The target is a DUF4833 domain-containing protein from the Chryseobacterium group, possibly a single domain of it.

Target sequence: MKLLLLFVCFISIQICKSQTNYPTPDKKGNHLFYIQHSDNHNTFMYDAVMDGKNISEKNPINIYRILYNENAEVKPLTMIQNSMAYGINFKKIDDNFFEFSLKGQKTLKLYLAFNNQQKPAVFLTVNGNKIYLEKMFIQLKNSGLKPSADYILLTGKDFETGKNVSEKVKI

The starting design is a helical minibinder of 74 residues: SISFSRFLSDDDFPDFIAIMAIFFSGSSDDDDEDRDAAISELIRIYNEAKNNPNADEDEVDREMIAVLEKYRAR

Predicted structure:
């Protein structure tokens, strides 16, 4: 009886941890933002690439995955991930200023430049609000038969005030 | 995990699902037969590669890209 109660409590604790435990990657070095999805903890990392004091013109953003459910293994993008979904199209607007978009979401325009602390950062205007982007969370539909996406939740800091903000974009 | 293909482990399946969800999220409706065929073909390619320890990751990726490009061009 007591052993069964302990087993049930252990299972309940594990379920609660899994439901609330989306990992937050370490924001080290030239980190810009990351992407997560509602169906797993795999995390797509976007880091600025520096060439001395400047953002690299040839390859301004390095993209890789952290597989948190697989002992936080770090892996590069596959060819299809890079070319169809998480890779970027970019163009230089000016020195240390780039416009880019995801290969898989071309209508969402993002901007890379130095922030007020002289660190590379990504910003965009969404729903009339200018934000420094920290996280993109893609909510998948629970259709069961066919994969589809419902919306993207963009979280970060208000560009002017620095306060935490969230904006939802319908896909 | 111990004997799984180096190319396509169980930890890659969630990313594969996410790619399909993102790529097809702009589809018109639930009755898109071309979308259903493309998704079925991608799942077939994934499962064949997962069960083939000699699968070439780049070749499998190119095959999947060809399916997506064919759908995009329609």
């Amino acid at each position: 009886m007591k052993l069964l109660l302990l087993f049930v409590c252990f299972i309940s604790i594990q379920i609660c941890k899994s439901q609330t435990n989306y990992p937050t990657p370490d924001k080290k070095g030239n980190h810009l933002f990351y992407i997560q999805h509602s169906d797993n903890h795999n995390t797509f990392m976007y880091d600025a690439v520096m060439d001395g004091k400047n953002i690299s013109e040839k390859n301004p953003i390095n993209i890789y995955r952290i597989l948190y459910n697989e002992n936080a293994e770090v892996k590069p993008l596959t060819m299809i991930q890079n070319s169809m979904a998480y890779g970027i199209n970019f163009k230089k607007i000016d020195d240390n200023f780039f416009e880019f978009s995801l290969k898989g979401q071309k209508t969402l325009k993002l901007y890379l430049a130095f922030n007020n602390q002289q660190k590379p950062a990504v910003f965009l205007t969404v729903n009339g609000n200018k934000i420094y982007l920290e996280k993109m969370f893609i909510q998948l539909k629970n259709s069961g038969l066919k994969p589809s996406a419902d919306y993207i939740l963009l979280t970060g800091k208000d560009f002017e005030t620095g306060k935490n903000v969230s904006e939802k974009v319908k896909i | 995990s111990i004997s799984f293909s180096r190319f396509l482990s169980d930890d890659d399946f969630p990313d594969f699902i996410a790619i399909m969800a993102i790529f097809f999220s702009g589809s018109s409706d639930d009755d898109d037969e071309d979308r259903d065929a493309a998704i079925s073909e991608l799942i077939r390619i994934y499962n064949e590669a997962k069960n083939n320890p000699n699968a070439d990751e780049d070749e499998v990726d190119r095959e999947m890209i060809a399916v997506l490009e064919k759908y995009r061009a329609r």

The site combines a helical stretch (M79 to Y86), strand residues such as H37 and I138, and loops around N42, G104 and P147. Every effect on binding described here is computed from predicted structures, and nothing is measured. Mutations are always in the binder, and each design is compared with the working design, the best so far.

## Design 1: G26S

G26, in helix 1, has no stable contact with the target. Serine here is predicted to be deleterious, and no reliable binding pose emerges. Contacts do not explain this, though the position may need glycine's small size or backbone freedom.

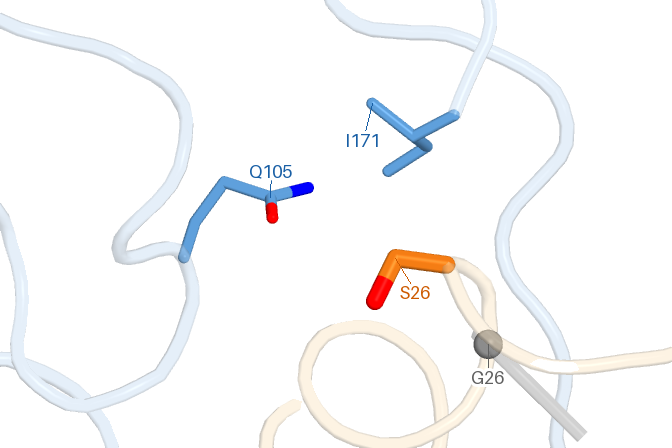
G26S near target Q105 and I171, with the old side chain in gray, the new one in orange and target residues in blue. These views use one predicted model apiece and draw its polar contacts as dashes; the discussion ignores those that don't recur across predictions.

## Design 2: I22H+D61F+R62W

I22 in helix 1 lies against target H37, Y86, G104 and I138. In helix 3, D61 hydrogen-bonds to the target backbone at M79 and I80, and R62 touches M79. The combination is predicted to be strongly deleterious, leaving the pose uncertain. Phenylalanine cannot make those hydrogen bonds, and histidine adds polarity to a hydrophobic contact, but their effects cannot be separated.

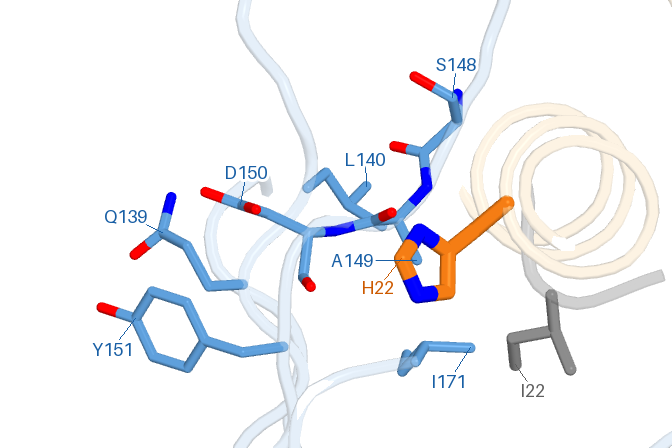
I22H overlaid on the earlier pose, near target L140, S148, A149 and I171.

## Design 3: I17V+A18Q+I22H

In helix 1, I17 grazes target D39 and P147, A18 meets H37, and I22 sits by Y86 and I138. These mutations are predicted to be strongly deleterious, with no dependable pose. I22H is again a suspect, although glutamine could also crowd H37.

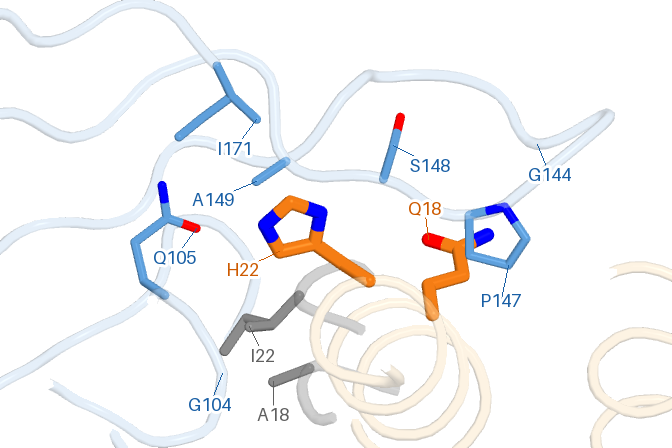
I22H and A18Q with target G104, Q105, P147 and S148.

## Design 4: A21Y

A21 in helix 1 rests against target S148. Tyrosine is predicted to be strongly deleterious, and the binder finds no clear placement. There is probably too little room for a ring against this loop.

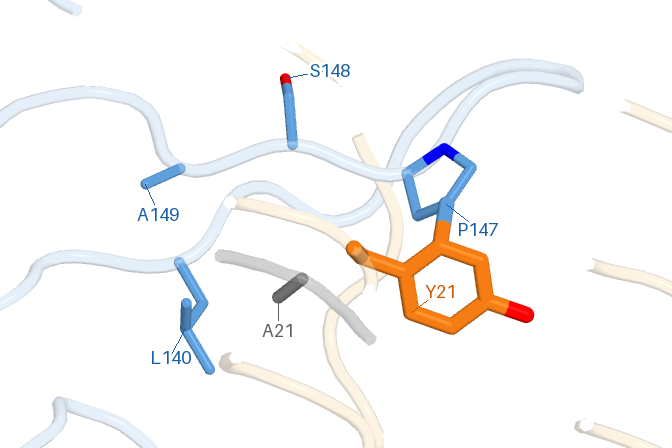
A21Y with target L140, P147, S148 and A149.

## Design 5: I19V

I19 in helix 1 contacts target I80 and Q81. Shortening it to valine is predicted to be strongly beneficial, and this becomes the working design. V19 keeps both contacts and adds A85, while binder D15 loses its salt bridge to target R65. Valine remains hydrophobic with one carbon fewer, which may let the helix settle closer.

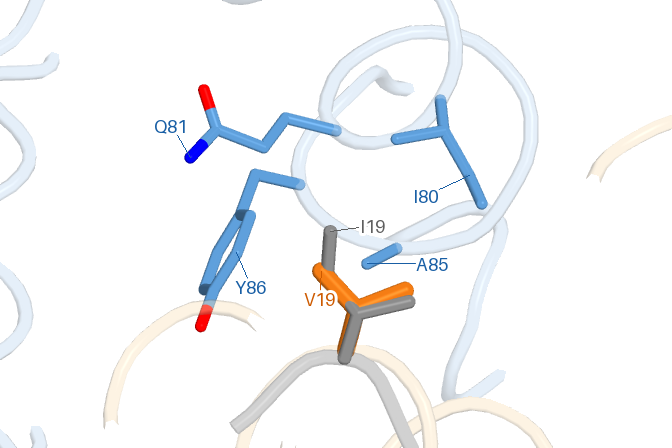
I19V with target I80, Q81, A85 and Y86.

## Design 6: S9N

S9 lies in a binder loop with no lasting target contact. The change is predicted to be deleterious. Asparagine makes no lasting contact either, so the interface offers no explanation.

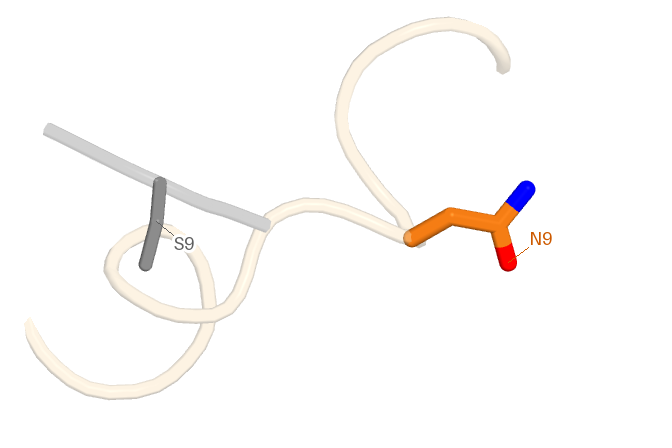
S9N with the old binder overlaid on the new pose and no target residue close enough to draw.

## Design 7: M20W+A38V+E57Q

M20 in helix 1 touches target P147, A38 in helix 2 has no regular target partner, and E57 in helix 3 only brushes T78. Together the mutations are predicted to be beneficial, and all three join I19V in the working design.

W20 stays on P147, Q57 rests against T78, and V38 remains without a partner. Binder S25 gains a hydrogen bond to target Q105, while binder P14 largely lets go of target N40. Like-charge pairings also disappear: binder D12 with target E70, and binder R35 with target K146. Aromatic rings pair well with proline, so W20 may help, but no mutation can be credited alone.

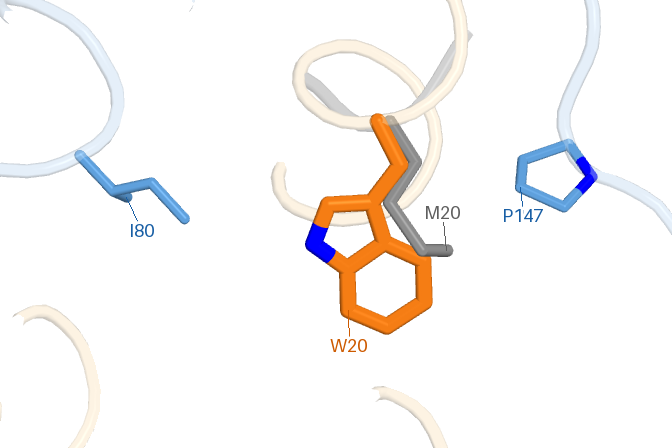
M20W with target I80 and P147.

## Design 8: F23A

F23 in helix 1 lies on target M84. Removing its ring is predicted to be strongly deleterious, and the pose becomes unreliable. Alanine likely leaves a gap where the ring covered the methionine.

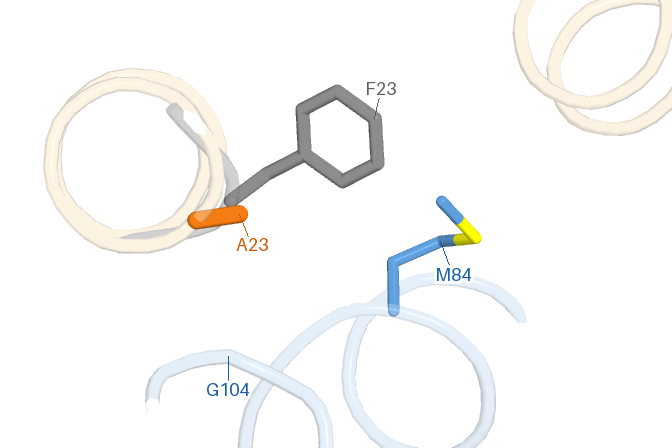
F23A with target M84 and G104.

## Design 9: A18V+I39L+R62Y

A18 meets target H37, I39 in helix 2 touches K146 and P147, and R62 contacts M79. This set is predicted to be strongly deleterious, without a trustworthy pose. Crowding at position 18 would fit design 3, but either other mutation could be responsible.

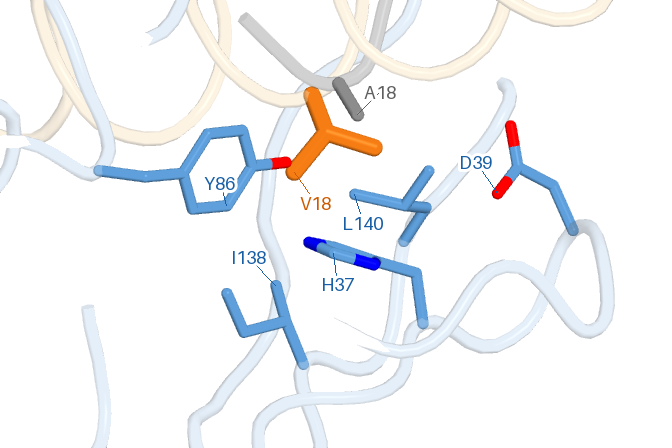
A18V with target H37, D39, Y86, I138 and L140.

## Design 10: F24D

F24 in helix 1 makes no persistent target contact. Aspartate is predicted to be strongly deleterious, and no clear pose results. No lost contact accounts for this, but a charge replacing a hydrophobic ring may disturb the binder's own fold.

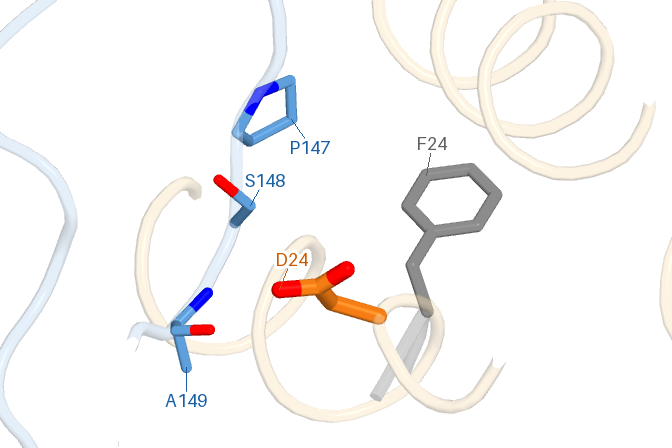
F24D overlaid on the earlier pose, near target P147, S148 and A149.

## Design 11: D11Y

D11 in helix 1 sits near the similarly charged target E70. Tyrosine is predicted to be strongly deleterious, with the binder's placement uncertain. Removing a repulsion should help, so the contacts leave this unexplained. Aspartate may be stabilizing the start of the helix.

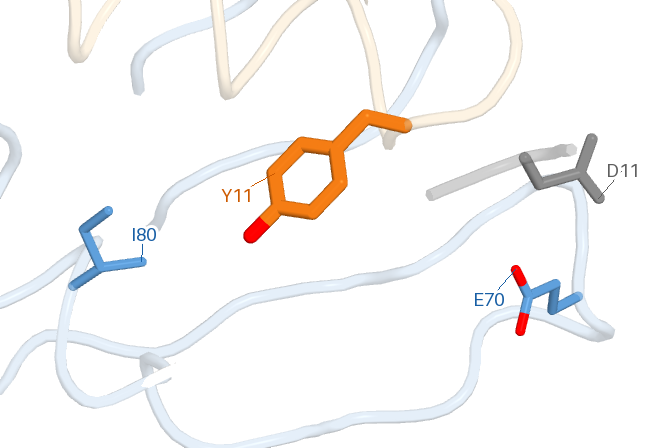
D11Y overlaid on the earlier pose, near target E70 and I80.

## Design 12: E69W

E69 in helix 3 contacts target M84. The swap is predicted to be strongly deleterious and yields no settled pose. Although tryptophan suits methionine chemically, it may be too bulky here.

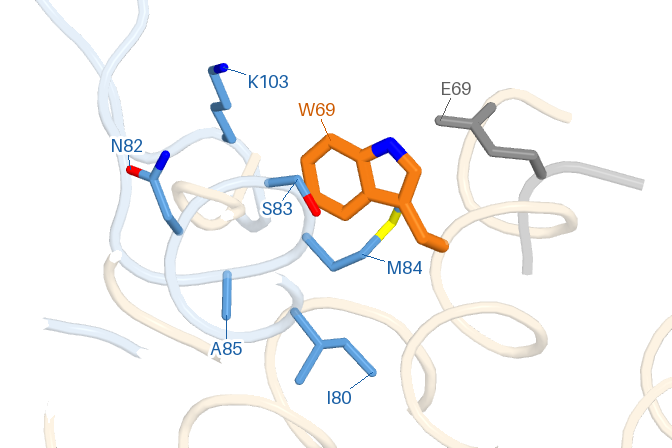
E69W overlaid on the earlier pose, near target S83, M84 and K103.

## Design 13: D15T+I22Y+D32R

D15 in helix 1 hydrogen-bonds to target N42, and I22 now lies among A85, Y86, G104 and I138. D32 in helix 2 has no consistent target contact. The trio is predicted to be strongly deleterious.

The pose shifts. T15 touches target H37 and hydrogen-bonds to D39 and N40, Y22 moves to A149, I152 and I171, and R32 approaches the like-charged K146. Binder D11 and D12 gain polar contacts, but A18 leaves target H37 and V19 leaves I80 and Q81. Tyrosine may not fit the original pocket, and the new polar bonds seem not to repay the lost packing.

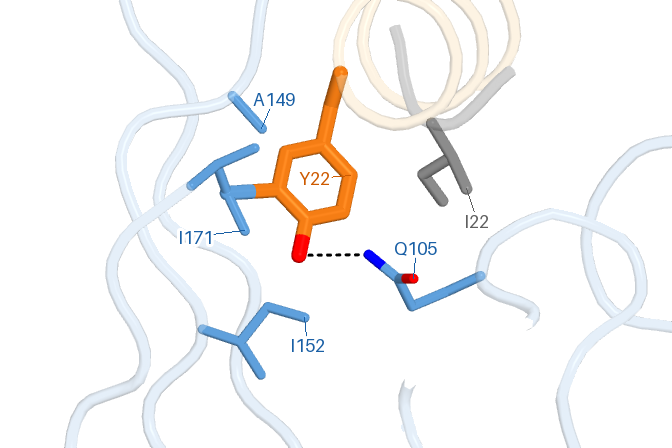
I22Y with the old binder overlaid on the new pose, near target Q105, A149, I152 and I171.

## Design 14: F16V

F16 in helix 1 leans on target I80. Valine is predicted to be strongly deleterious, leaving no credible pose. It is probably too short to cover I80 as the ring does.

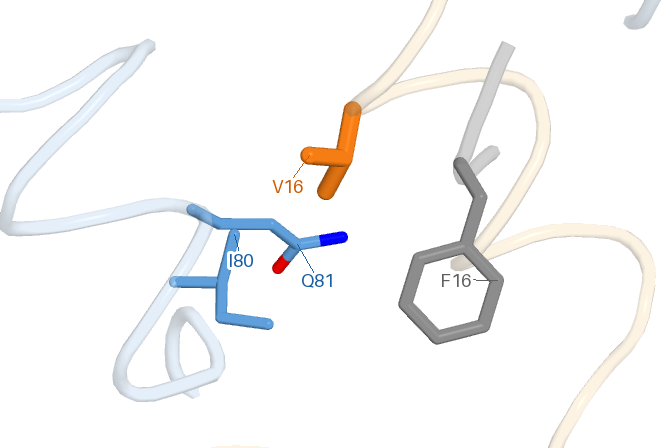
F16V with target I80 and Q81.

## Design 15: P14D+V19F+D61S

P14 in helix 1 skims target D39 and N40, and V19 contacts I80, Q81 and A85. D61 hydrogen-bonds to target T78 and the backbone of M79 and I80. These changes are predicted to be strongly deleterious.

The binder moves, with F19 against target A85, Y86 and G104, and S61 touching M79 without the hydrogen bonds. D14 stays peripheral. Binder D12 gains a salt bridge to target R65, but I22 leaves A85. Both the extra bulk at 19 and the lost bonds at 61 are plausible causes.

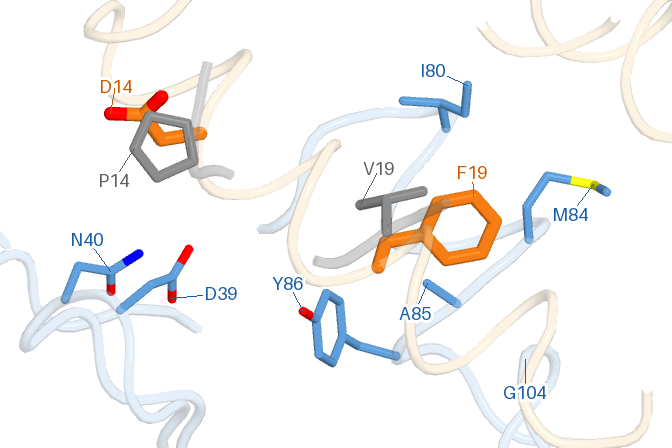
V19F and P14D with target D39, N40, A85, Y86 and G104.

## Design 16: I65E

Binder I65 in helix 3 covers target M79, I80 and M84. Glutamate is predicted to be strongly deleterious, and no firm pose remains. Burying a charge against this hydrophobic patch is likely costly.

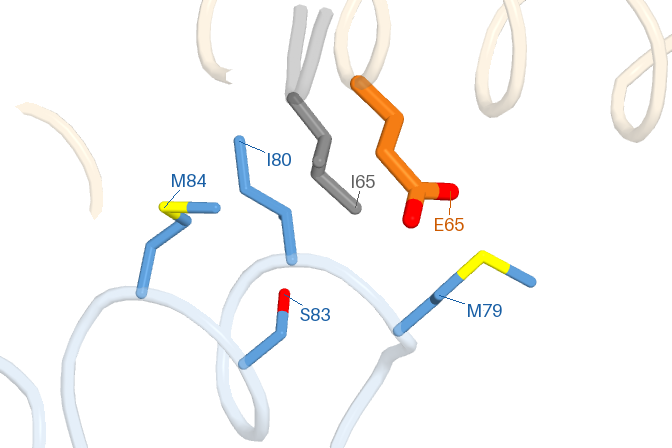
I65E overlaid on the earlier pose, near target M79, I80 and M84.

## Design 17: I17V+I22V+I39W

I17 now rests on target P147, I22 contacts A85, Y86, G104 and I138, and I39 touches K146 and P147. The combination is predicted to be strongly deleterious. V17 and W39 keep P147, but W39 loses K146, and V22 no longer reaches Y86 or I138. An underfilled pocket at 22 may contribute, though that mutation is not tested alone.

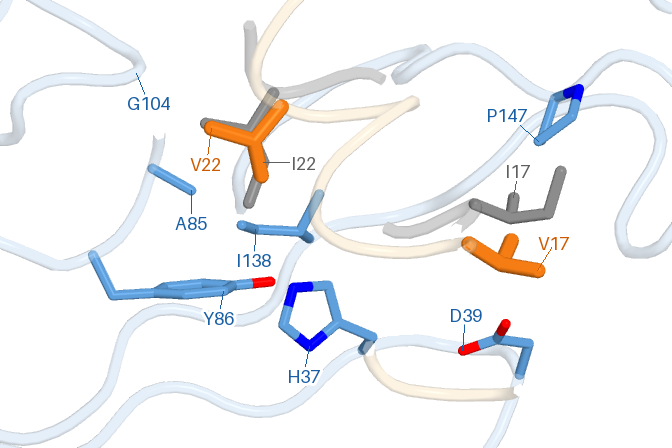
I22V and I17V with target A85, Y86, G104, I138 and P147.

## Design 18: A18R+F23M+E69D

A18 meets target H37, while F23 and E69 both touch M84. This design is predicted to be strongly deleterious, with its pose unresolved. Arginine may crowd H37, and the other mutations may loosen the packing around M84.

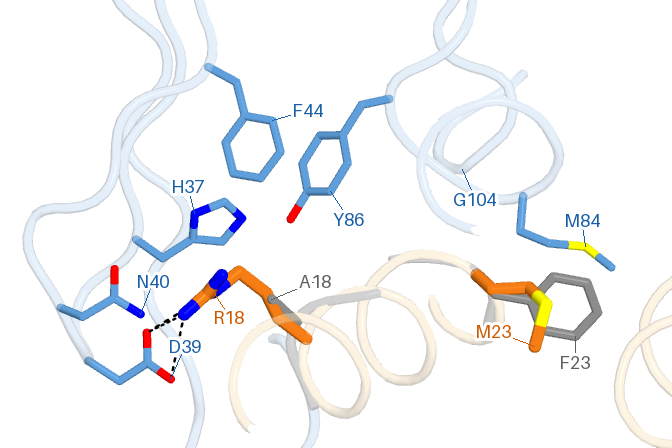
A18R and F23M with target H37, D39, M84 and Y86.

## What the target wants

The best design overall is design 7, carrying I19V+M20W+A38V+E57Q. Its interface is modelled with confidence, and it is predicted to bind much better than the start.

Final sequence: SISFSRFLSDDDFPDFIAVWAIFFSGSSDDDDEDRDAVISELIRIYNEAKNNPNADQDEVDREMIAVLEKYRAR

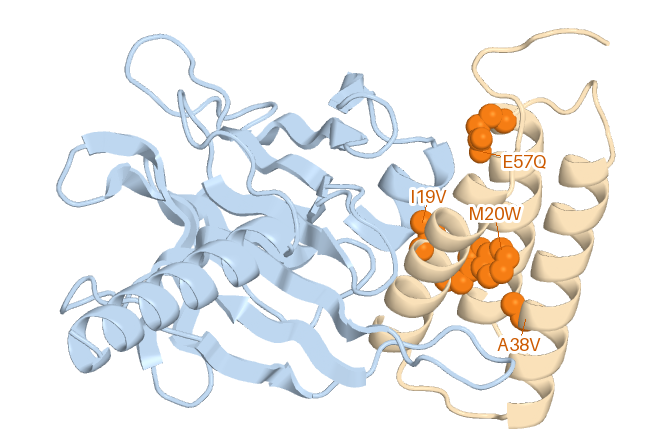
The final complex, with the target in pale blue, the binder in pale orange and side chains that differ from the start as orange spheres.

The predictions favor hydrophobic cover for the target's M79, I80 and M84, supplied by aromatic F16 and F23, compact V19 and aliphatic I65. They also favor small residues at binder positions 21 and 26, where A21 meets the target's P147 loop and G26 forms a backbone hydrogen bond with G104.

Evidence from combined mutations is less certain. It supports alanine at 18 against target H37, isoleucine at 22 by Y86 and I138, tryptophan at 20 on P147, and aspartate at 61 bonding to T78 and the adjacent backbone. At the edges, binder D15, S25 and D36 pair with target N42, Q105 and K146, respectively.

The predictions disfavor large rings at binder positions 11, 21 and 69, trimming F16 or F23, and negative charge at 24 or 65. Even residues without stable target contacts, such as S9 and F24, should not be assumed free to change.